Reading a nanobody interface on a DUF1905 domain

The most distinctive feature of this site is a tryptophan on a loop of the target, with a largely greasy strand surface beside it. The target is a DUF1905 domain-containing protein from Actinomycetes, and the sequence shown may be one domain of it. The binder is a nanobody, a single antibody domain that reaches its target mainly through three loops, CDR1, CDR2 and CDR3.

Target sequence: MYSFTARVWEHEGAGAWHFLSVPEAVADEIEEKYGHRTTGFGAVKVRVRIGGSRWSTSLFPDKGRGTYVLPVKKAVRTAEGLADGSTAAVELEVAM
Starting nanobody: EVQLVESGGGLVQAGGSLRLSCVASGITGSLEFMAWYRQPPGNERDWVATIIDGRTFYADSVKGRFTVSRDNAKNTLYLQMNSLEPEDTATYYCWDELREIWGQGTLVTVSS

Computed backbone of the complex, before any changes:
């Protein structure tokens, strides 16, 4: 179980999807503990809570930053009032 | 009913290329959050690539060799596989994250 805050950002272009970046320290811990369990450096399946919303998704490696990004679907953004630039308190559990 | 149907698998020599297709039927709307997974013989299903609204992500083992793309007009997800290696041998599955639907899979065999 990991807890952190992160800023929500809108994917450039069409703008339908939003993401948040896992802080480097948390991403390093996740990669250290779980990165060798996959068949290569890849996506990490997670259960996520933000506010009253809970759902399953994956963390995806971010090419340029050495961290993970988490997609935030529209239903969660609407329920929790999140927009580009919002700060979210995230609880996250790896689900391997 | 909504279905995902993969095609394009087959036998190919190492170093070769294949393009897999995943056609979605019975869908209203777009294919926003789609992925490819693969299951090597005797192993668990592994993540290969994901496309979310034009942003792509790849497993390290396929990065630079595989390309995921989408044609919204055809409701079709593609996986272009280049420089294939015997270790790429697996059944490849299409996954729709938002609808939580798997395809039935297409077998890719890469011979040395």
């Amino acid at each position: 179980m990991y807890s952190f805050t992160a800023r929500v950002w809108e994917h450039e272009g069409a703008g339908a999807w939003h993401f948040l970046s896992v802080p480097e320290a948390v991403a390093d811990e996740i990669e250290e503990k779980y990165g060798h369990r996959t068949t290569g450096f890849g996506a990490v399946k997670v259960r996520v809570r933000i506010g009253g919303s809970r759902w399953s998704t994956s963390l995806f490696p971010d090419k340029g930053r050495g961290t993970y990004v988490l997609p935030v679907k529209k239903a969660v953004r609407t329920a929790e009032g999140l927009a580009d630039g919002s700060t979210a308190a995230v609880e996250l559990e790896v689900a391997m | 009913e909504v279905q995902l149907v993969e095609s394009g698998g087959g036998l190919v020599q190492a170093g070769g290329s294949l393009r897999l297709s995943c056609v979605a039927s019975g869908i209203t709307g777009s294919l926003e959050f789609m992925a490819w997974y693969r299951q090597p013989p005797g192993n668990e299903r592994d993540w290969v690539a994901t496309i979310i609204d034009g942003r792509t992500f790849y497993a390290d083992s396929v990065k630079g060799r595989f390309t995921v793309s989408r044609d919204n007009a055809k409701n079709t997800l593609y996986l272009q596989m280049n420089s294939l290696e015997p270790e790429d041998t697996a059944t490849y599955y299409c996954w729709d994250e938002l609808r939580e639907i798997w395809g039935q899979g297409t077998l890719v065999t890469v011979s040395s």

Residues are numbered sequentially along each chain, not by an antibody scheme. Structures and outcomes alike are computed, not measured: the effect of each change is inferred from how a structure prediction model rates the interface.

In the starting model, the target's Trp17 meets Glu32 and Phe33 of CDR1, Ile52 and Asp53 of CDR2, and Leu98 of CDR3. Phe57 of CDR2 covers the target's Phe19, Phe60 and Val69. Arg55, also in CDR2, lies against His11 and Phe19 and forms a salt bridge with Asp62. Framework residue Trp47 covers Gly42, Ala43, Phe60 and Pro61. This design is the first parent; a variant replaces it only when predicted to bind better.

1. What happens when two aromatic side chains go at once, in the variant Phe33Ser/Phe57Pro, one change in CDR1 and one in CDR2? A large predicted loss follows, and the parent stays. Phe33 had covered the target's Trp17, Phe60 and Pro71, while Phe57 had covered Phe19, Phe60 and Val69. The model no longer settles on a way for the variant to dock. Serine is small and polar and proline lacks an aromatic ring, so both probably fill the greasy surface poorly, but the pair cannot be separated.

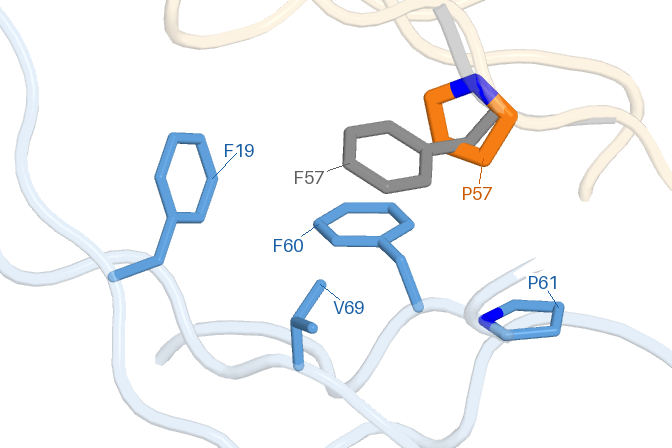
Phe57Pro laid onto the parent's pose, with the old side chain gray, the new one orange and the target's Phe19, Phe60, Pro61 and Val69 blue. These views use one predicted model apiece and draw its polar contacts as dashes; some don't hold up in repeat predictions, and the text doesn't count them.

2. Can CDR2 take more polar character next to its centre, as in Ile52Ser/Asp53Gln? This variant is predicted to weaken binding greatly, so the parent is kept. Ile52 had rested on the target's Trp17, Phe19 and Pro71, and Asp53 on Trp17; now no dependable docking is modelled. Swapping a greasy side chain for a small polar one is a likely cause, though the two substitutions came together.

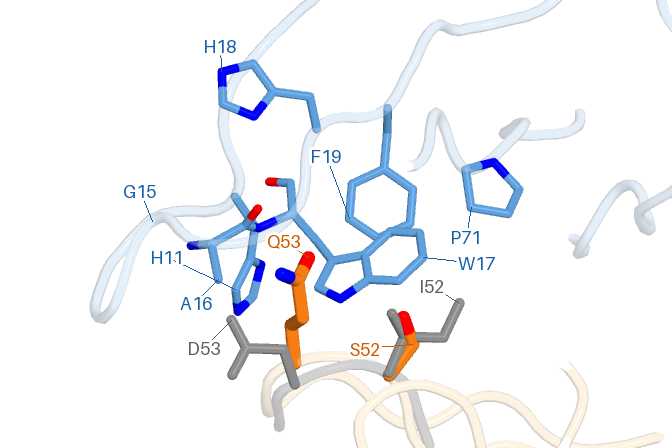
Ile52Ser and Asp53Gln laid onto the parent's pose, near the target's Trp17, Phe19 and Pro71.

3. If position 57 in CDR2 needs only a greasy side chain, would methionine serve, as in Phe57Met? The predicted loss is again large, and the parent remains. Phenylalanine's contacts with the target's Phe19, Phe60 and Val69 have no reliable replacement in the model. Since methionine is also nonpolar, greasiness alone seems not to be enough here; the flat aromatic ring may matter.

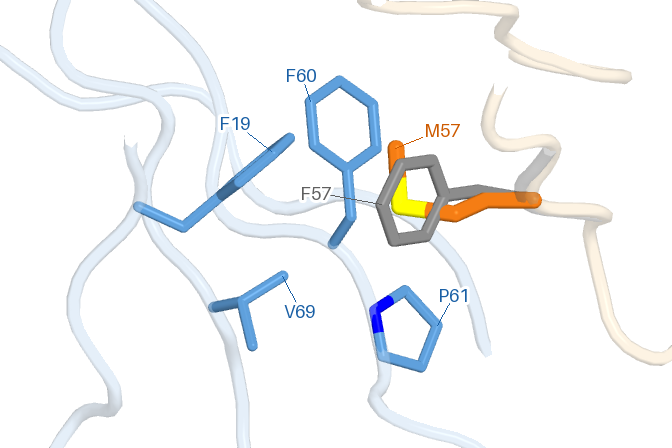
Phe57Met laid onto the parent's pose, beside the target's Phe19, Phe60, Pro61 and Val69.

4. What of a ring that is more polar, with a change next door, in Phe57His/Tyr58Asn? Binding is predicted to weaken severely, and the parent does not change. Phe57 had its three greasy partners on the target, whereas Tyr58 only grazed Pro61. The variant has no trustworthy modelled pose. Histidine's polarity may suit the greasy surface badly, but this pair alone cannot say which substitution matters.

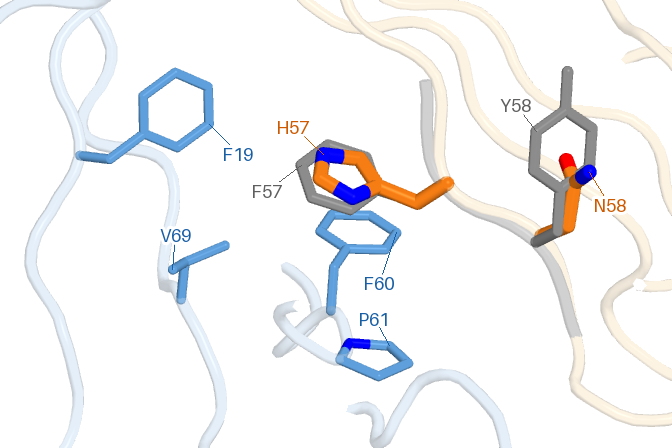
Phe57His and Tyr58Asn laid onto the parent's pose, beside the target's Phe19, Phe60, Pro61 and Val69.

5. And with Tyr58 left alone, how does Phe57His fare by itself? It too brings a large predicted loss, leaving the parent in place. The same contacts with the target's Phe19, Phe60 and Val69 are no longer reliably modelled. So histidine at 57 is sufficient for the failure, presumably because it is more polar than phenylalanine.

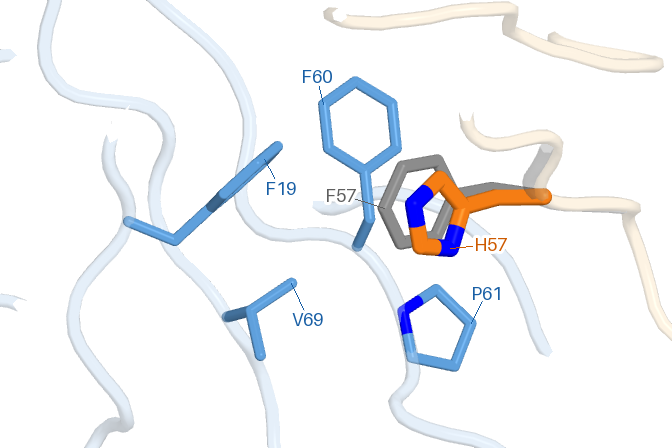
Phe57His alone, laid onto the parent's pose beside the target's Phe19, Phe60, Pro61 and Val69.

6. At the charged end of CDR2, can an aromatic side chain stand in for arginine, as in Arg55Tyr? The prediction is essentially level, so the parent is retained. Arginine's salt bridge with the target's Asp62 disappears, while tyrosine keeps His11 and Phe19 and adds Trp9. The added aromatic contact may offset the lost charge pairing.

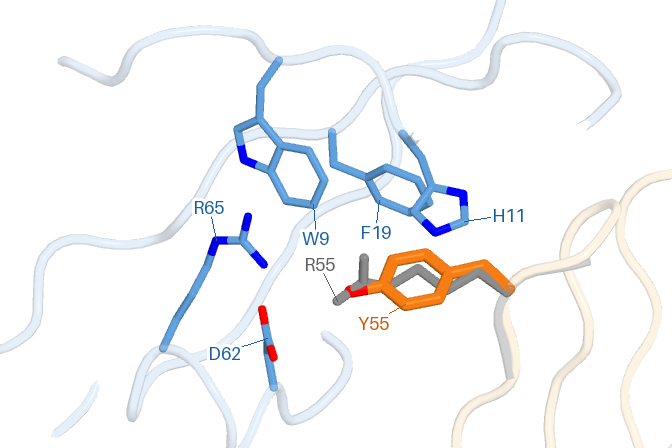
Arg55Tyr, with the target's Trp9, His11, Phe19, Asp62 and Arg65.

7. How much rides on Tyr58Val/Glu97Asp, which trims one side chain in CDR2 and another in CDR3? Very little, by the prediction: binding is about unchanged, and the parent stays. Tyr58 had only brushed the target's Pro61, and valine has no steady contact. Glu97 had lightly met Ser56 and Thr57; aspartate lightly meets Thr57. Framework contacts from Asp46 to Thr39 and from Asp60 to Phe41 also vanish, which suggests they contribute little.

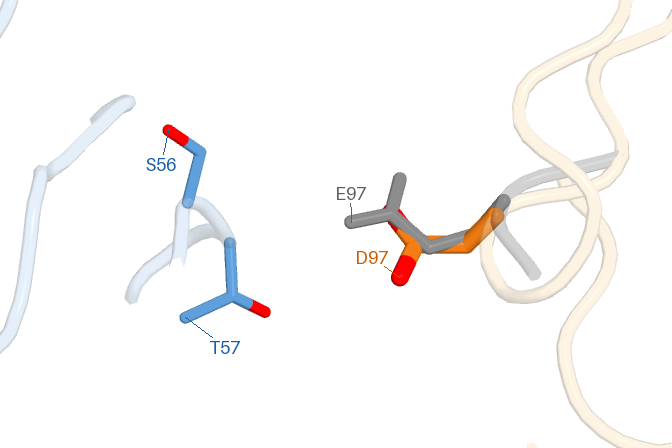
Glu97Asp, with the target's Ser56 and Thr57.

8. Does a larger polar side chain in CDR1 find something to hold, in Ser30Asn? No appreciable change is predicted, and the parent carries on. Neither serine nor asparagine steadily contacts the target. A backbone hydrogen bond between the binder's Asp60 and the target's Phe41 is lost, with no visible cost. Position 30 appears to lie outside the working interface.

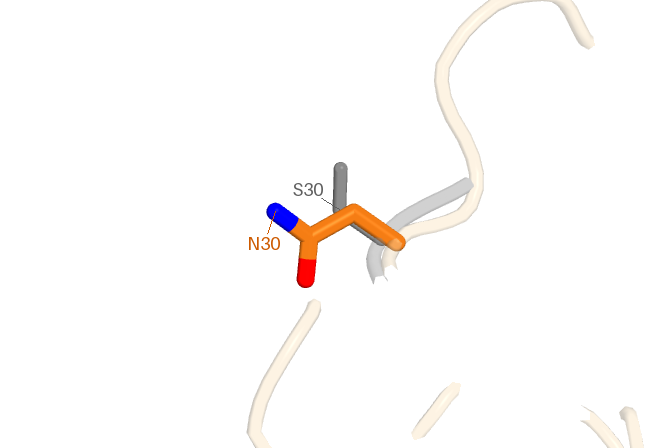
Ser30Asn, where no target residue is close enough to be drawn.

9. Glutamate and aspartate carry the same charge, so does Glu32Asp in CDR1 matter? It is predicted to weaken binding, a clear loss though not among the largest, and the parent holds. Glu32 had a hydrogen bond to the target's Trp17; for Asp32 the model offers no dependable contact. Aspartate is shorter, so it may not reach as well.

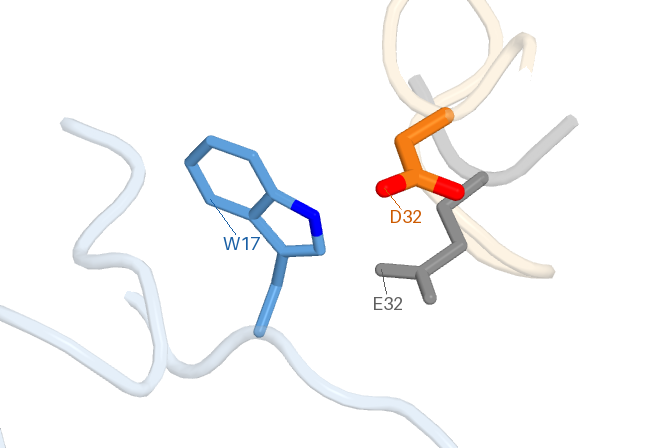
Glu32Asp, with the target's Trp17.

10. What does a very large aromatic do at the end of CDR2, in Ala59Trp? This one is predicted to strengthen binding, and it becomes the new parent. Trp59 still makes only light contact with the target's Gly40, Phe41 and Gly42. Arg55 now also rests on Trp9, while Asp46 loses its hydrogen bond to Thr39. These contacts do not fully explain the gain, though tryptophan's greater size may help cover the loop.

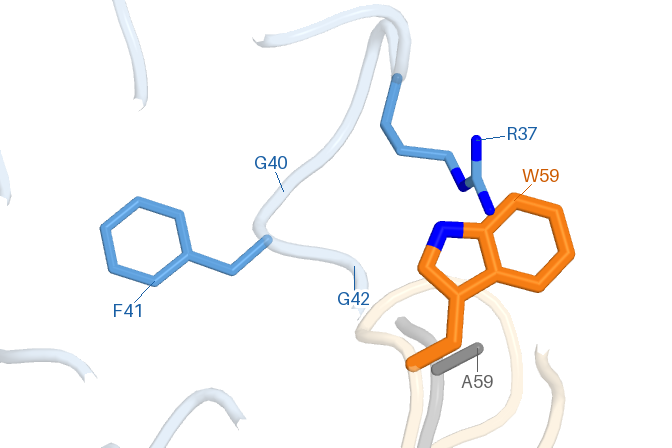
Ala59Trp, with the target's Arg37, Gly40, Phe41 and Gly42.

11. Threonine is similar in shape to valine but more polar; can it replace isoleucine in Ile52Thr, in CDR2? A large predicted loss results, and the parent with Trp59 stands. Ile52's contacts with the target's Trp17, Phe19 and Pro71 are no longer modelled with any confidence. Threonine's smaller, more polar side chain is probably a poor match for these greasy neighbours.

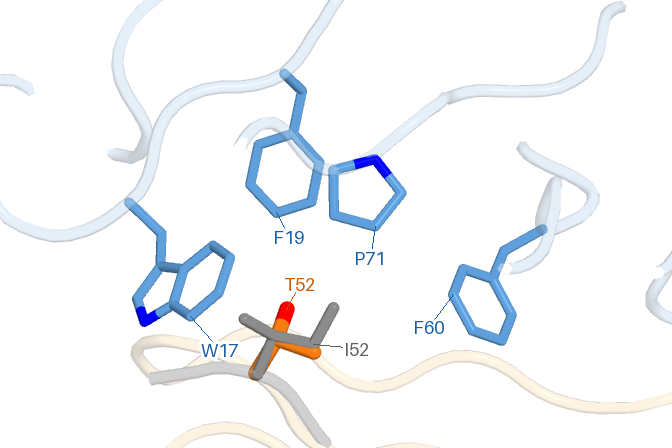
Ile52Thr laid onto the parent's pose, with the target's Trp17, Phe19, Phe60 and Pro71.

12. Would a bigger aromatic do more in CDR1, as in Phe33Trp? Binding is predicted to stay about the same, so the parent is unchanged. Tryptophan covers the target's Trp17, Phe60 and Pro71, just as phenylalanine did. One greasy aromatic seems able to do the other's job.

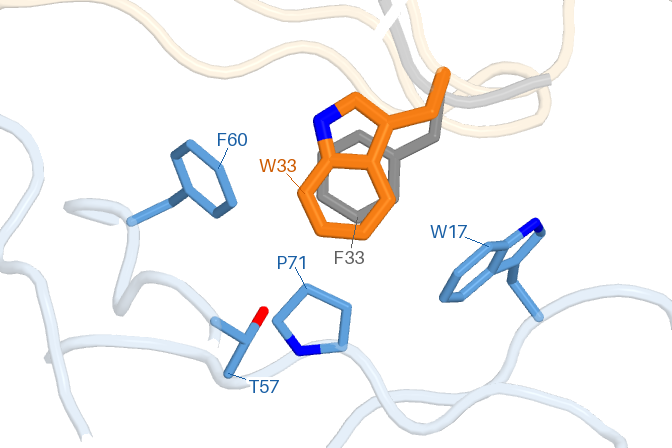
Phe33Trp, with the target's Trp17, Thr57, Phe60 and Pro71.

13. What if the charge at 55 in CDR2 is replaced by a small greasy side chain, in Arg55Val? There is a predicted gain, and this variant becomes the parent. Arginine had touched the target's Trp9, His11 and Phe19 and paired with Asp62; valine keeps only His11. Elsewhere, though, the binder's Tyr37 now lies against Lys45 and hydrogen-bonds to it, and Glu97 hydrogen-bonds to the backbone of Ser58. These new contacts may outweigh those given up.

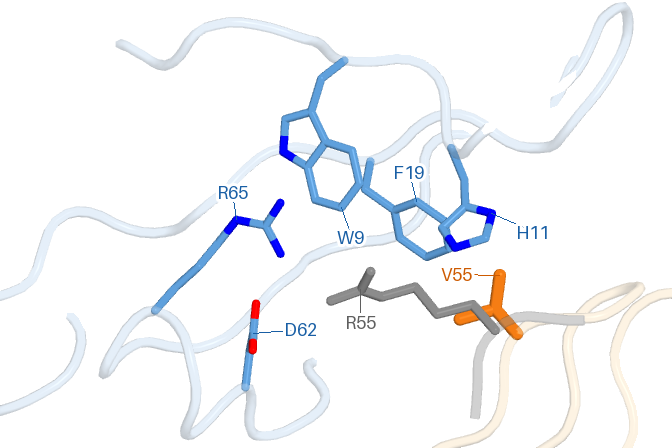
Arg55Val, with the target's Trp9, His11, Phe19, Asp62 and Arg65.

14. Would a polar side chain at the same place do better still, in Val55Asn? The variant is predicted to weaken binding, and the parent keeps Val55. Asparagine gains a hydrogen bond to the target's His11 and contact with Phe19. Meanwhile Tyr37 loses its hydrogen bond to Lys45, and Glu97 loses those to Ser58. The losses elsewhere may cost more than the local gain returns.

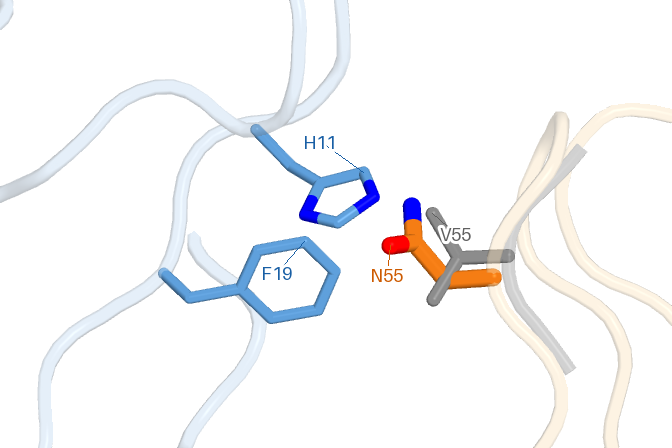
Val55Asn, with the target's His11 and Phe19.

15. What comes of Asp53Gly/Glu100Tyr, which removes a side chain in CDR2 and adds an aromatic in CDR3? Binding is predicted to strengthen, and the pair passes into the new parent. Gly53 makes only slight contact with the target's Trp17, where aspartate had rested. Tyr100 covers Ser56 and hydrogen-bonds to its backbone, where Glu100 had merely grazed it. Ile52 also reaches Phe60, and Leu98 reaches Lys73. Tyrosine's larger aromatic surface is a plausible contributor, but the two substitutions are not separated.

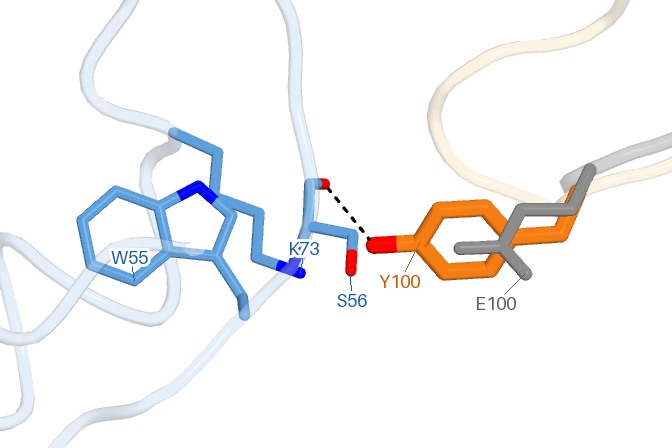
Glu100Tyr, with the target's Trp55, Ser56 and Lys73.

16. How does the interface respond to serine in both CDR2 and CDR3, in Phe57Ser/Tyr100Ser? It suffers a large predicted loss, and the parent is retained. Phe57's contacts with the target's Phe19, Phe60 and Val69, and Tyr100's with Ser56, are no longer reliably modelled. Serine is too small and polar to replace much aromatic surface. The pair leaves each share unknown, though other substitutions at 57 failed alone.

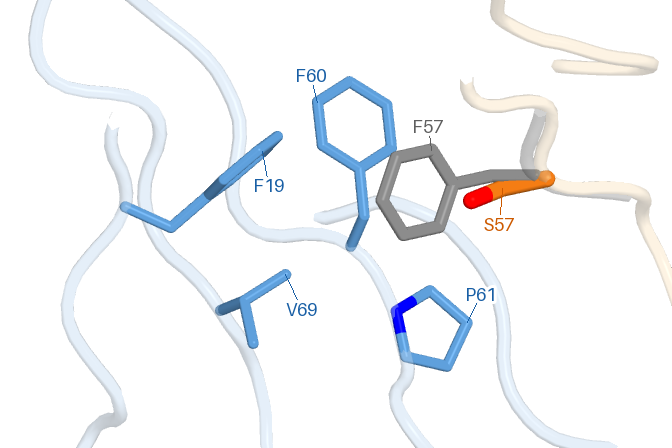
Phe57Ser laid onto the parent's pose, beside the target's Phe19, Phe60, Pro61 and Val69.

The overall best is therefore the parent carrying Ala59Trp, Arg55Val and Asp53Gly/Glu100Tyr, a large predicted gain over the starting nanobody. In its final model, Trp59 lies against the target's Thr39 and hydrogen-bonds to its backbone, and Asp60 forms a salt bridge with Lys63.

Final nanobody: EVQLVESGGGLVQAGGSLRLSCVASGITGSLEFMAWYRQPPGNERDWVATIIGGVTFYWDSVKGRFTVSRDNAKNTLYLQMNSLEPEDTATYYCWDELRYIWGQGTLVTVSS

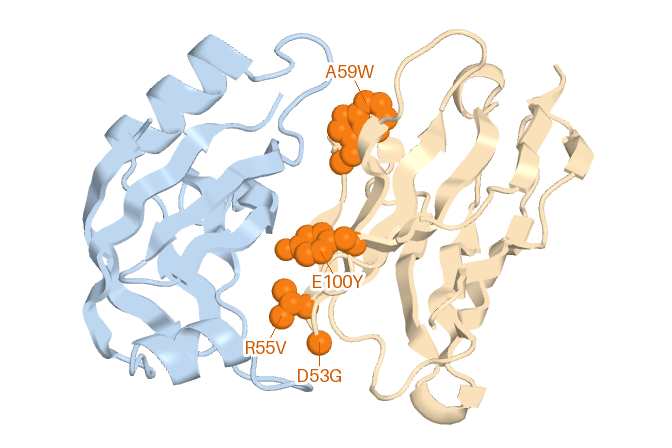
The whole final complex, target pale blue and binder pale orange, with the side chains that differ from the start shown as orange spheres.

What does this target want from a binder? The predictions favor a greasy, aromatic-rich centre. Position 57 is the most demanding: phenylalanine facing Phe19, Phe60 and Val69 is favored, and neither methionine nor histidine replaces it. Position 52 favors isoleucine against Trp17, Phe19 and Pro71; threonine fails there alone. Position 33 accepts phenylalanine or tryptophan, while serine was tried only alongside a change at 57.

Around that centre, the needs are more particular. Glutamate is favored over aspartate at 32, beside Trp17. At 55, valine is favored over arginine and asparagine, even though it makes fewer contacts of its own, so a substitution is best judged by the whole interface. Tryptophan at 59 is favored near the loop around Thr39. Tyrosine at 100 looks useful against Ser56, but it arrived with glycine at 53, so its own share is uncertain. Positions 30 and 58 seem to offer little, the latter judged from a paired change. Above all, the predictions advise against putting small or polar side chains where the binder meets the target's greasy strands.